The nanobody covers a largely acidic surface of a Nudix hydrolase domain-containing protein from the Parcubacteria group, formed by a glutamate-rich helix and the strands and loops beside it. Effects on binding are judged by calculation from computed structures, and nothing here is measured. Residues are numbered sequentially along each chain, not by an antibody scheme.

Target: MTEHKKSSAVVIFNDRGELALQLRAVHDDSFPSHWDFAAGGGIDEGEEEKQSAEREVHEELGVEVDAQFITRKHYTYQAWKPGVTRETDLWIYKVQHNGPFAPDLGEVEKIQFFGPEEIKKMMESGTKFHPEFVLTWNDGIVAKALE

Starting binder: QVQLQESGGGLVQAGGSLTLSCAVSGLTSNRYLLGWFRQAPGKEREFVAAIRLIGDNTYYTDSVKGRFTISRDNAKNTVFLQMNSLKPEDTAVYYCAAIRRRRDGLILDEDAVDYWGQGTQVTVSS

In silico complex, binder last:
Amino acid sequence: MTEHKKSSAVVIFNDRGELALQLRAVHDDSFPSHWDFAAGGGIDEGEEEKQSAEREVHEELGVEVDAQFITRKHYTYQAWKPGVTRETDLWIYKVQHNGPFAPDLGEVEKIQFFGPEEIKKMMESGTKFHPEFVLTWNDGIVAKALE
Amino acid sequence: QVQLQESGGGLVQAGGSLTLSCAVSGLTSNRYLLGWFRQAPGKEREFVAAIRLIGDNTYYTDSVKGRFTISRDNAKNTVFLQMNSLKPEDTAVYYCAAIRRRRDGLILDEDAVDYWGQGTQVTVSS
Repeated sequence: MTEHKKSSAVVIFNDRGELALQLRAVHDDSFPSHWDFAAGGGIDEGEEEKQSAEREVHEELGVEVDAQFITRKHYTYQAWKPGVTRETDLWIYKVQHNGPFAPDLGEVEKIQFFGPEEIKKMMESGTKFHPEFVLTWNDGIVAKALE
Repeated sequence: QVQLQESGGGLVQAGGSLTLSCAVSGLTSNRYLLGWFRQAPGKEREFVAAIRLIGDNTYYTDSVKGRFTISRDNAKNTVFLQMNSLKPEDTAVYYCAAIRRRRDGLILDEDAVDYWGQGTQVTVSS
């Protein structure tokens, strides 16, 4: 079974080149307790992609931002629900913000800044990340956004 | 603590109009949509309409599109459901609800509701 979705994802950098990552809530029905983009989610019917990205940052992290478009990717991965393949059109945005954030919206257990080398080591050690983040990272999109 | 208090229900003739209100207090999070469900006699409670707290996005079940309008007054934390062109099949108890947003796509069913109002009866006579 294949699920199709449109989603926005937001990469947030501070002025030291570190990424904000969220830890998804332990009771999330999709990829609980996985590290993920700073913010993101499904794009509503009739909603512009930039509006969706900025709404997700506001809803999940409690801050208003002006998001800069990076790229759009089509990704396929195994959904959290067994036997379900997910095909996602993912609009990826960049925000510069040093925090603080106001997470704890029932969806975000915490938000934390990490250096890119630390993230690489976390992935190599088996720390769990949402597949969309892993795919985006492996495509070099995060590294290019830092330049 | 979150509280939802409905008002505005009543008896109305088919083709008529009615406005429901829901006073919302204690909701301090942006992670909810506010909306309405209804339960007709002998039926399961079903989604009617919802509105996001951030932005103006609205959602309707198919049977009410074009007839019902959800709106809110941010200054008073009140959600409204304007019901026009009412039909006997709209007869139900209408419940105000705080619906958990879901970032992988909205699920607008009663399992996503964390807080319910007590309900207000709407009766549409032929």

At the start, the binder's N30 (CDR1) and I54 (CDR2) rest on the helix around target E59, while its R52, N57 and Y59 (CDR2) meet target D44. In CDR3, R101 and R103 reach among the target's carboxylates, and binder D104 pairs with target K5 and R86. Substitutions always refer to the binder, and each variant is built on and compared with the best design so far.

N30S+I54Q is predicted to impair binding. The new serine hydrogen-bonds to target D104 and the backbone of target E59. The glutamine hydrogen-bonds to target H58 but lacks the isoleucine's contact with target R55. These exposed polar bonds may not repay the lost packing.

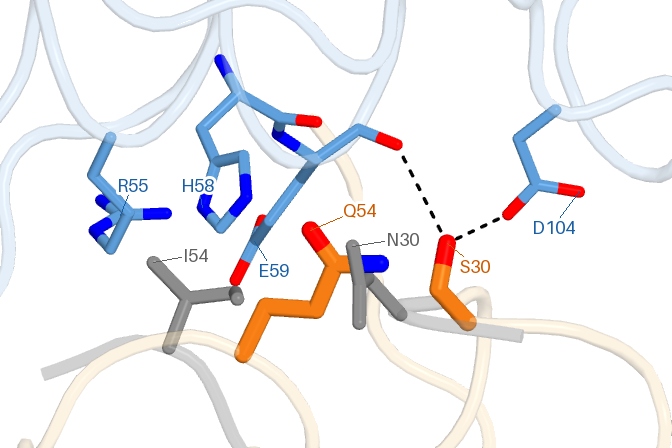
I54Q and N30S near target R55, H58, E59 and D104, with old side chains gray, new ones orange and target residues blue. Here and below, any dashes link polar atoms that lie close in one sampled model; the text follows the consensus of the predictions, so the two can differ.

Y59Q+R103W+L106I is strongly disfavored by the calculation. Tryptophan fits against target Q22, R24 and G40, but gives up the arginine's salt bridges to target D28 and E60 and its backbone bond to G42. Binder Q59 loses the hydrogen bond to target D44, while position 106 stays marginal. Bulk alone seems a poor replacement for charge at 103.

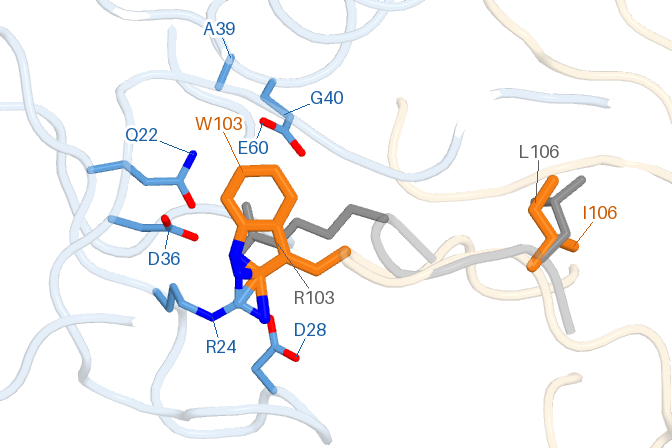
R103W and L106I with target Q22, R24, D28, G40 and E60.

R31N+R52D+R102K is much less likely to bind, by the model, and yields no reliable complex. Binder R52 had formed salt bridges with target D44 and E59, both of which would probably repel an aspartate. The changes at 31, beside target G106, and at 102, beside target D29, cannot be judged separately.

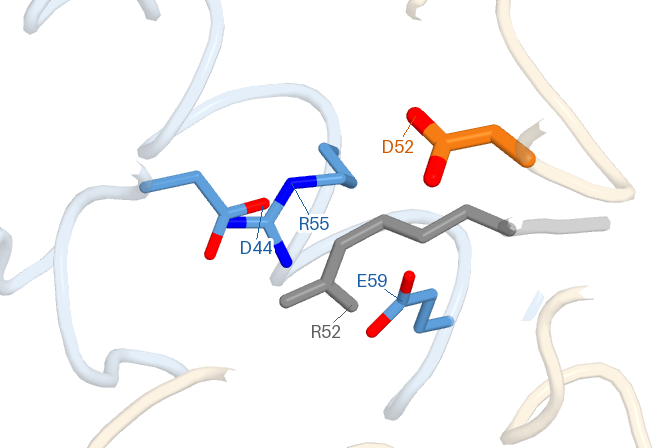
R52D with target D44, R55 and E59.

N30A+R52Y+R103K is predicted to be very harmful. Alanine still touches target E59, and tyrosine hydrogen-bonds to target D44, but binder N57 and Y59 let go of that aspartate. Lysine keeps the salt bridge to target E60 while losing Q22, D28 and E107, which suggests that the site uses arginine's broad, branched tip as well as its charge.

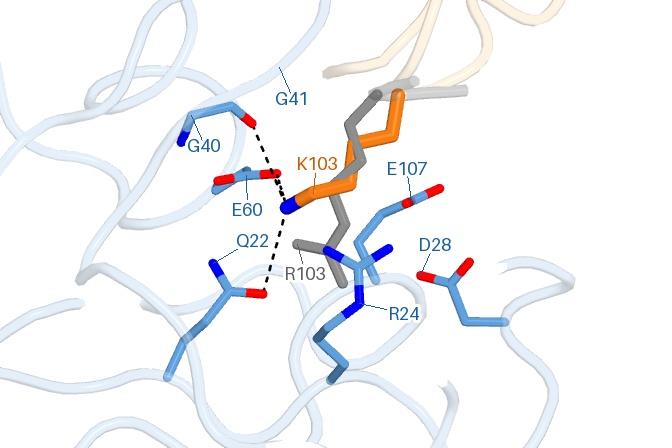
R103K with target Q22, R24, D28, G40, E60 and E107.

R31L+Y59H is predicted to impair binding severely. The binder shifts on the target, leaving the leucine without a stable partner and the histidine away from target D44, grazing E45 and G46. Binder R52 trades target E59 for E47. Removing a positive charge beside this acidic surface may be what unsettles the pose.

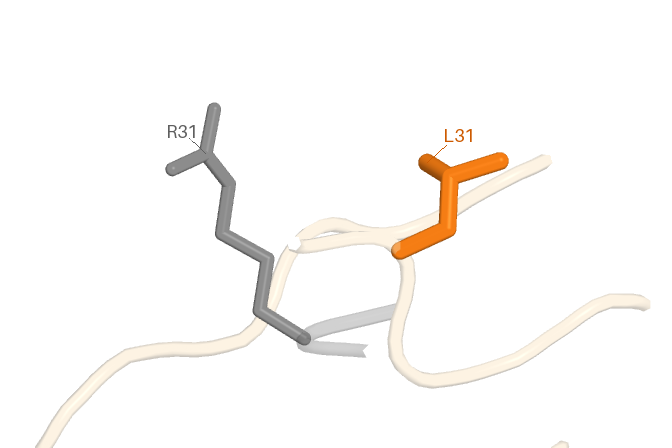
R31L, with the old binder laid onto the new pose and no target residue near enough to draw.

With R31V+I54Y+G105P, the model finds binding far less likely and offers no dependable pose. The variant shortens the side chain that lay on target G106, puts a large ring against the target helix, and replaces a flexible CDR3 glycine with proline. Glycine had no lasting contact, so proline would presumably act through the loop's shape.

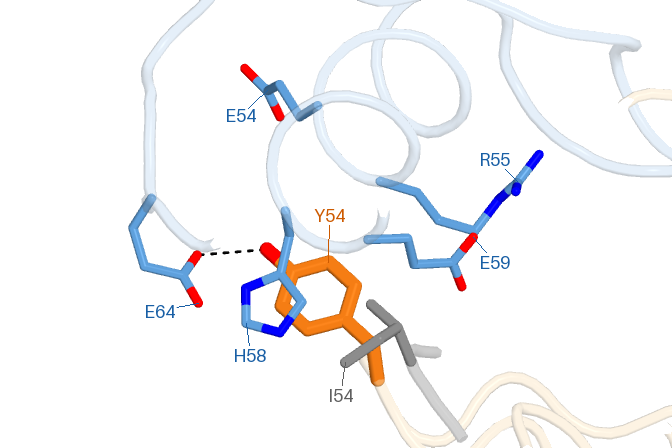
I54Y with target R55, H58 and E59.

Y59H+L106K is predicted to improve binding and becomes the best design so far. Histidine lies against target D44 and hydrogen-bonds to it, as tyrosine did, and lysine finds no regular partner. These contacts do not explain the gain, although added positive charge near an acidic surface could contribute. Y59H also appeared with R31L, so its effect may depend on the accompanying substitutions.

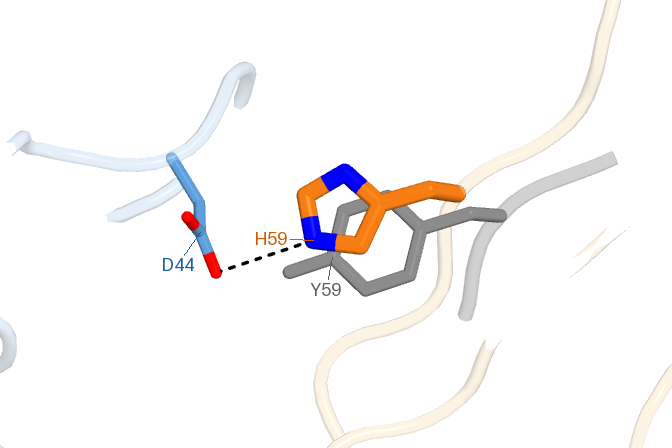
Y59H with target D44.

R52Y+H59Y is heavily disfavored by the calculation. Binder Y52 hydrogen-bonds to target D44 but cannot reproduce the arginine's salt bridges. The restored Y59 only brushes D44, and binder N57 loses its bonds to target D44 and E47. Although binder R31 gains salt bridges to target E56 and E59, the looser hold of CDR2 apparently matters more.

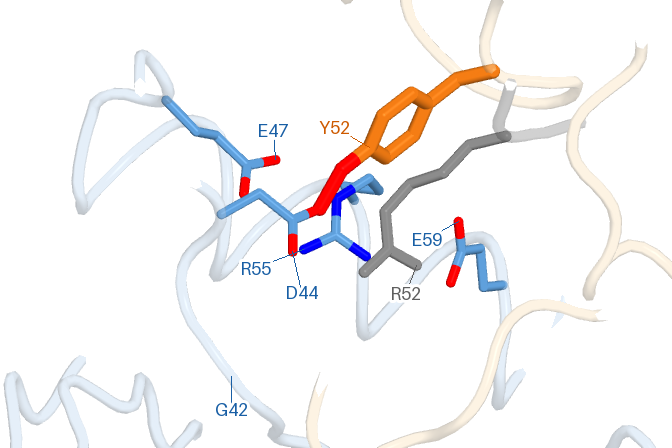
R52Y with target D44, E47, R55 and E59.

N30L+R52Y+K106L is more likely to bind, by the model, and all its substitutions are carried forward. Binder L30 packs against target H58 and E59, and L106 against target D44. Y52 again bonds to D44, while binder R31 turns toward the helix glutamates and N57 releases target D44 and E47. Tyrosine at 52 is therefore acceptable in this setting, perhaps because H59 is retained and the leucines add packing.

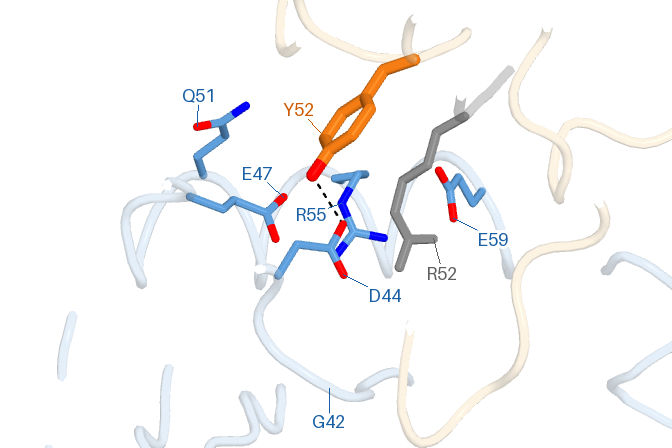
R52Y with target D44, E47, Q51, R55 and E59.

R31Y+Y52G+R103E is predicted to be very harmful, and no trustworthy pose emerges. It removes binder R31's salt bridges to target E56, E59 and E60, and strips away the ring that covered target D44 and R55. It also reverses the charge that faced target D28 and E60, making repulsion a likely contributor.

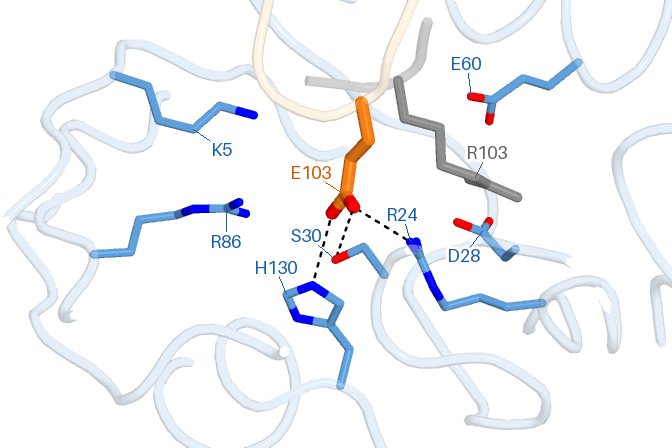
R103E with target R24, D28 and E60.

L30F+D104L is disfavored by the calculation. Phenylalanine touches the same target residues as leucine, H58 and E59. At binder position 104, the backbone bond to target K5 survives, but leucine cannot form the salt bridge to target R86. That loss is the likelier cause, since this corner of the target is basic.

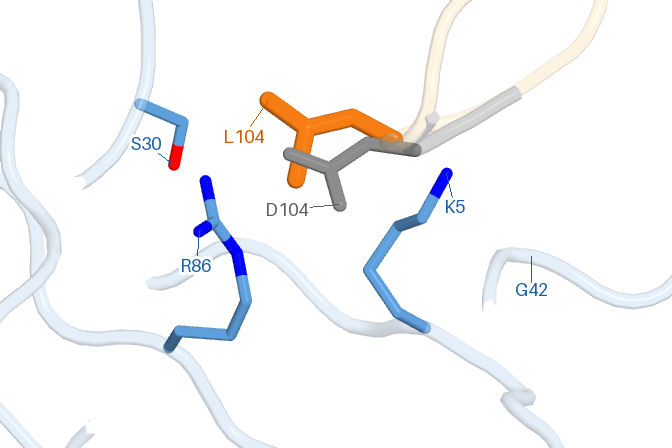
D104L with target K5, S30 and R86.

L30I+Y52E+R103I is far less likely to bind, by the model, which cannot place it with confidence. The change at 30 is conservative, but glutamate at 52 would bring a negative charge up to target D44. Isoleucine at 103 can supply none of the arginine's side-chain bonds to target Q22, D28 and E60.

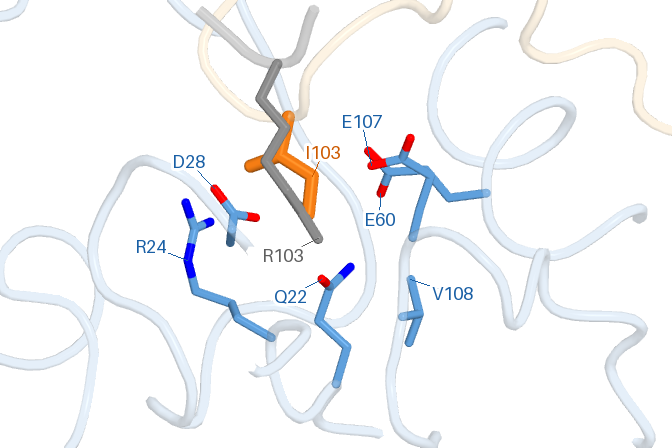
R103I with target Q22, R24, D28, E60 and E107.

R31L+Y52Q+L106V is predicted to impair binding greatly. Binder L31 still lies against target E59, D104 and E107, but the salt bridges to the helix are gone. The smaller Q52 and V106 hardly reach target D44, and binder N57 loses its bond to target Q51. The variant appears to sacrifice both charge pairing and close fit.

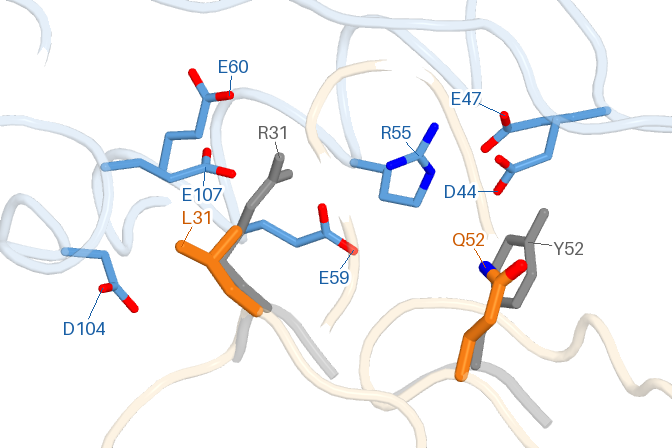
R31L and Y52Q with target D44, R55, E59, D104 and E107.

The calculation strongly disfavors I54M+R101Y+L106R and gives it no credible pose. Binder R101 had paired with target D44 and E59, which a neutral tyrosine cannot do through charge. The variant also alters the packing of binder I54 on the helix and of L106 on target D44, so the cause is uncertain.

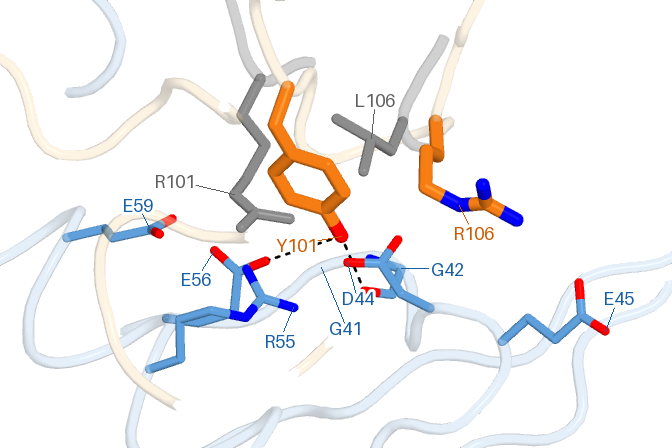
R101Y and L106R with target D44, R55, E56 and E59.

L30R+Y52R+R102K is predicted to be helpful and becomes the best design so far. Binder R30 keeps the packing on target H58 and E59 and adds hydrogen bonds to the backbones of target H58, E59 and A102. Arginine plausibly suits the end of this helix, where backbone carbonyls are exposed. Binder R52 regains its salt bridges to target D44 and E59, and K102 pairs with target D29, whereas the preceding arginine had no steady contact. Binder R31 returns to the target loop around G106. No one substitution can be given the credit.

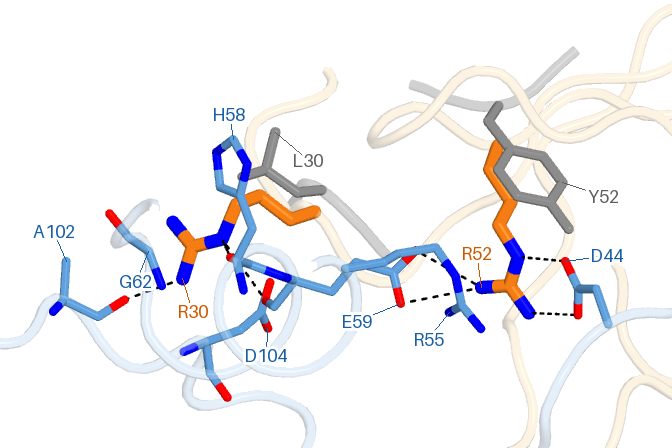
L30R and Y52R with target D44, R55, H58, E59 and A102.

S29N+R31Y+R101K is less likely to bind, by the model. Asparagine loses the serine's hydrogen bond to target D104, and tyrosine touches that residue without the arginine's bonds to the target loop. Lysine pairs only with target E59, whereas R101 also reached E56, E60 and E107. As at 103, keeping the charge does not preserve the network.

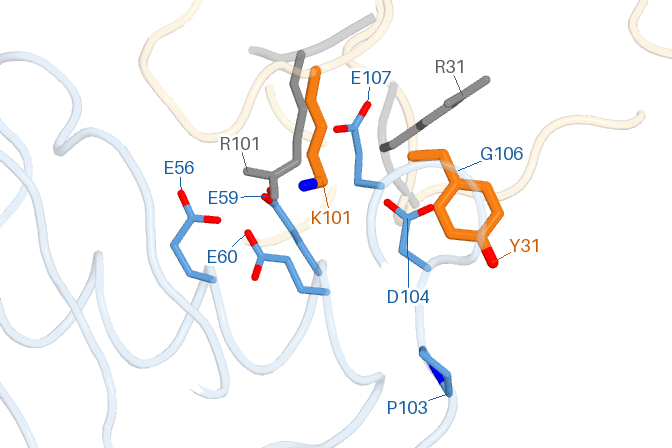
R101K and R31Y with target E56, E59, E60, D104, G106 and E107.

The best design overall is the one produced by L30R+Y52R+R102K, which differs from the start by N30R+Y59H+R102K. It is predicted to bind much better than the starting nanobody, and its interface is modelled with confidence.

Final binder: QVQLQESGGGLVQAGGSLTLSCAVSGLTSRRYLLGWFRQAPGKEREFVAAIRLIGDNTHYTDSVKGRFTISRDNAKNTVFLQMNSLKPEDTAVYYCAAIRRKRDGLILDEDAVDYWGQGTQVTVSS

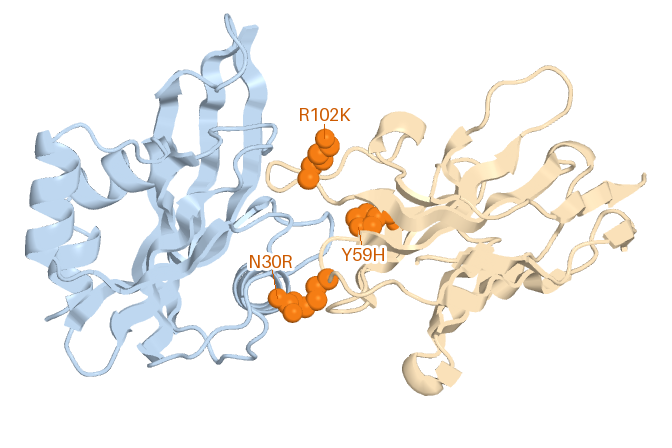
The whole final complex, with the target pale blue, the binder pale orange and side chains that differ from the start as orange spheres.

For this target, the predictions favor a binder that meets the acidic surface with arginines. Binder R103 engages target Q22, D28 and E60, R101 sits among the glutamates around target E59, and R31 can reach either the helix or the loop around target G106. Every variant replacing one of these is disfavored, though always alongside other substitutions. Position 30 does well with a side chain that packs on target H58 and E59, especially an arginine that also bonds to the backbone, and I54 provides nonpolar packing nearby.

Around target D44, the predictions favor hydrogen-bond donors: histidine at 59, and arginine or, in the right setting, tyrosine at 52. Lysine at 102 suits target D29, while binder position 104 is best left acidic to meet target R86. They argue against acidic residues at 52 or 103, lysine in place of R101 or R103, and neutral side chains at 31, 101 or 103.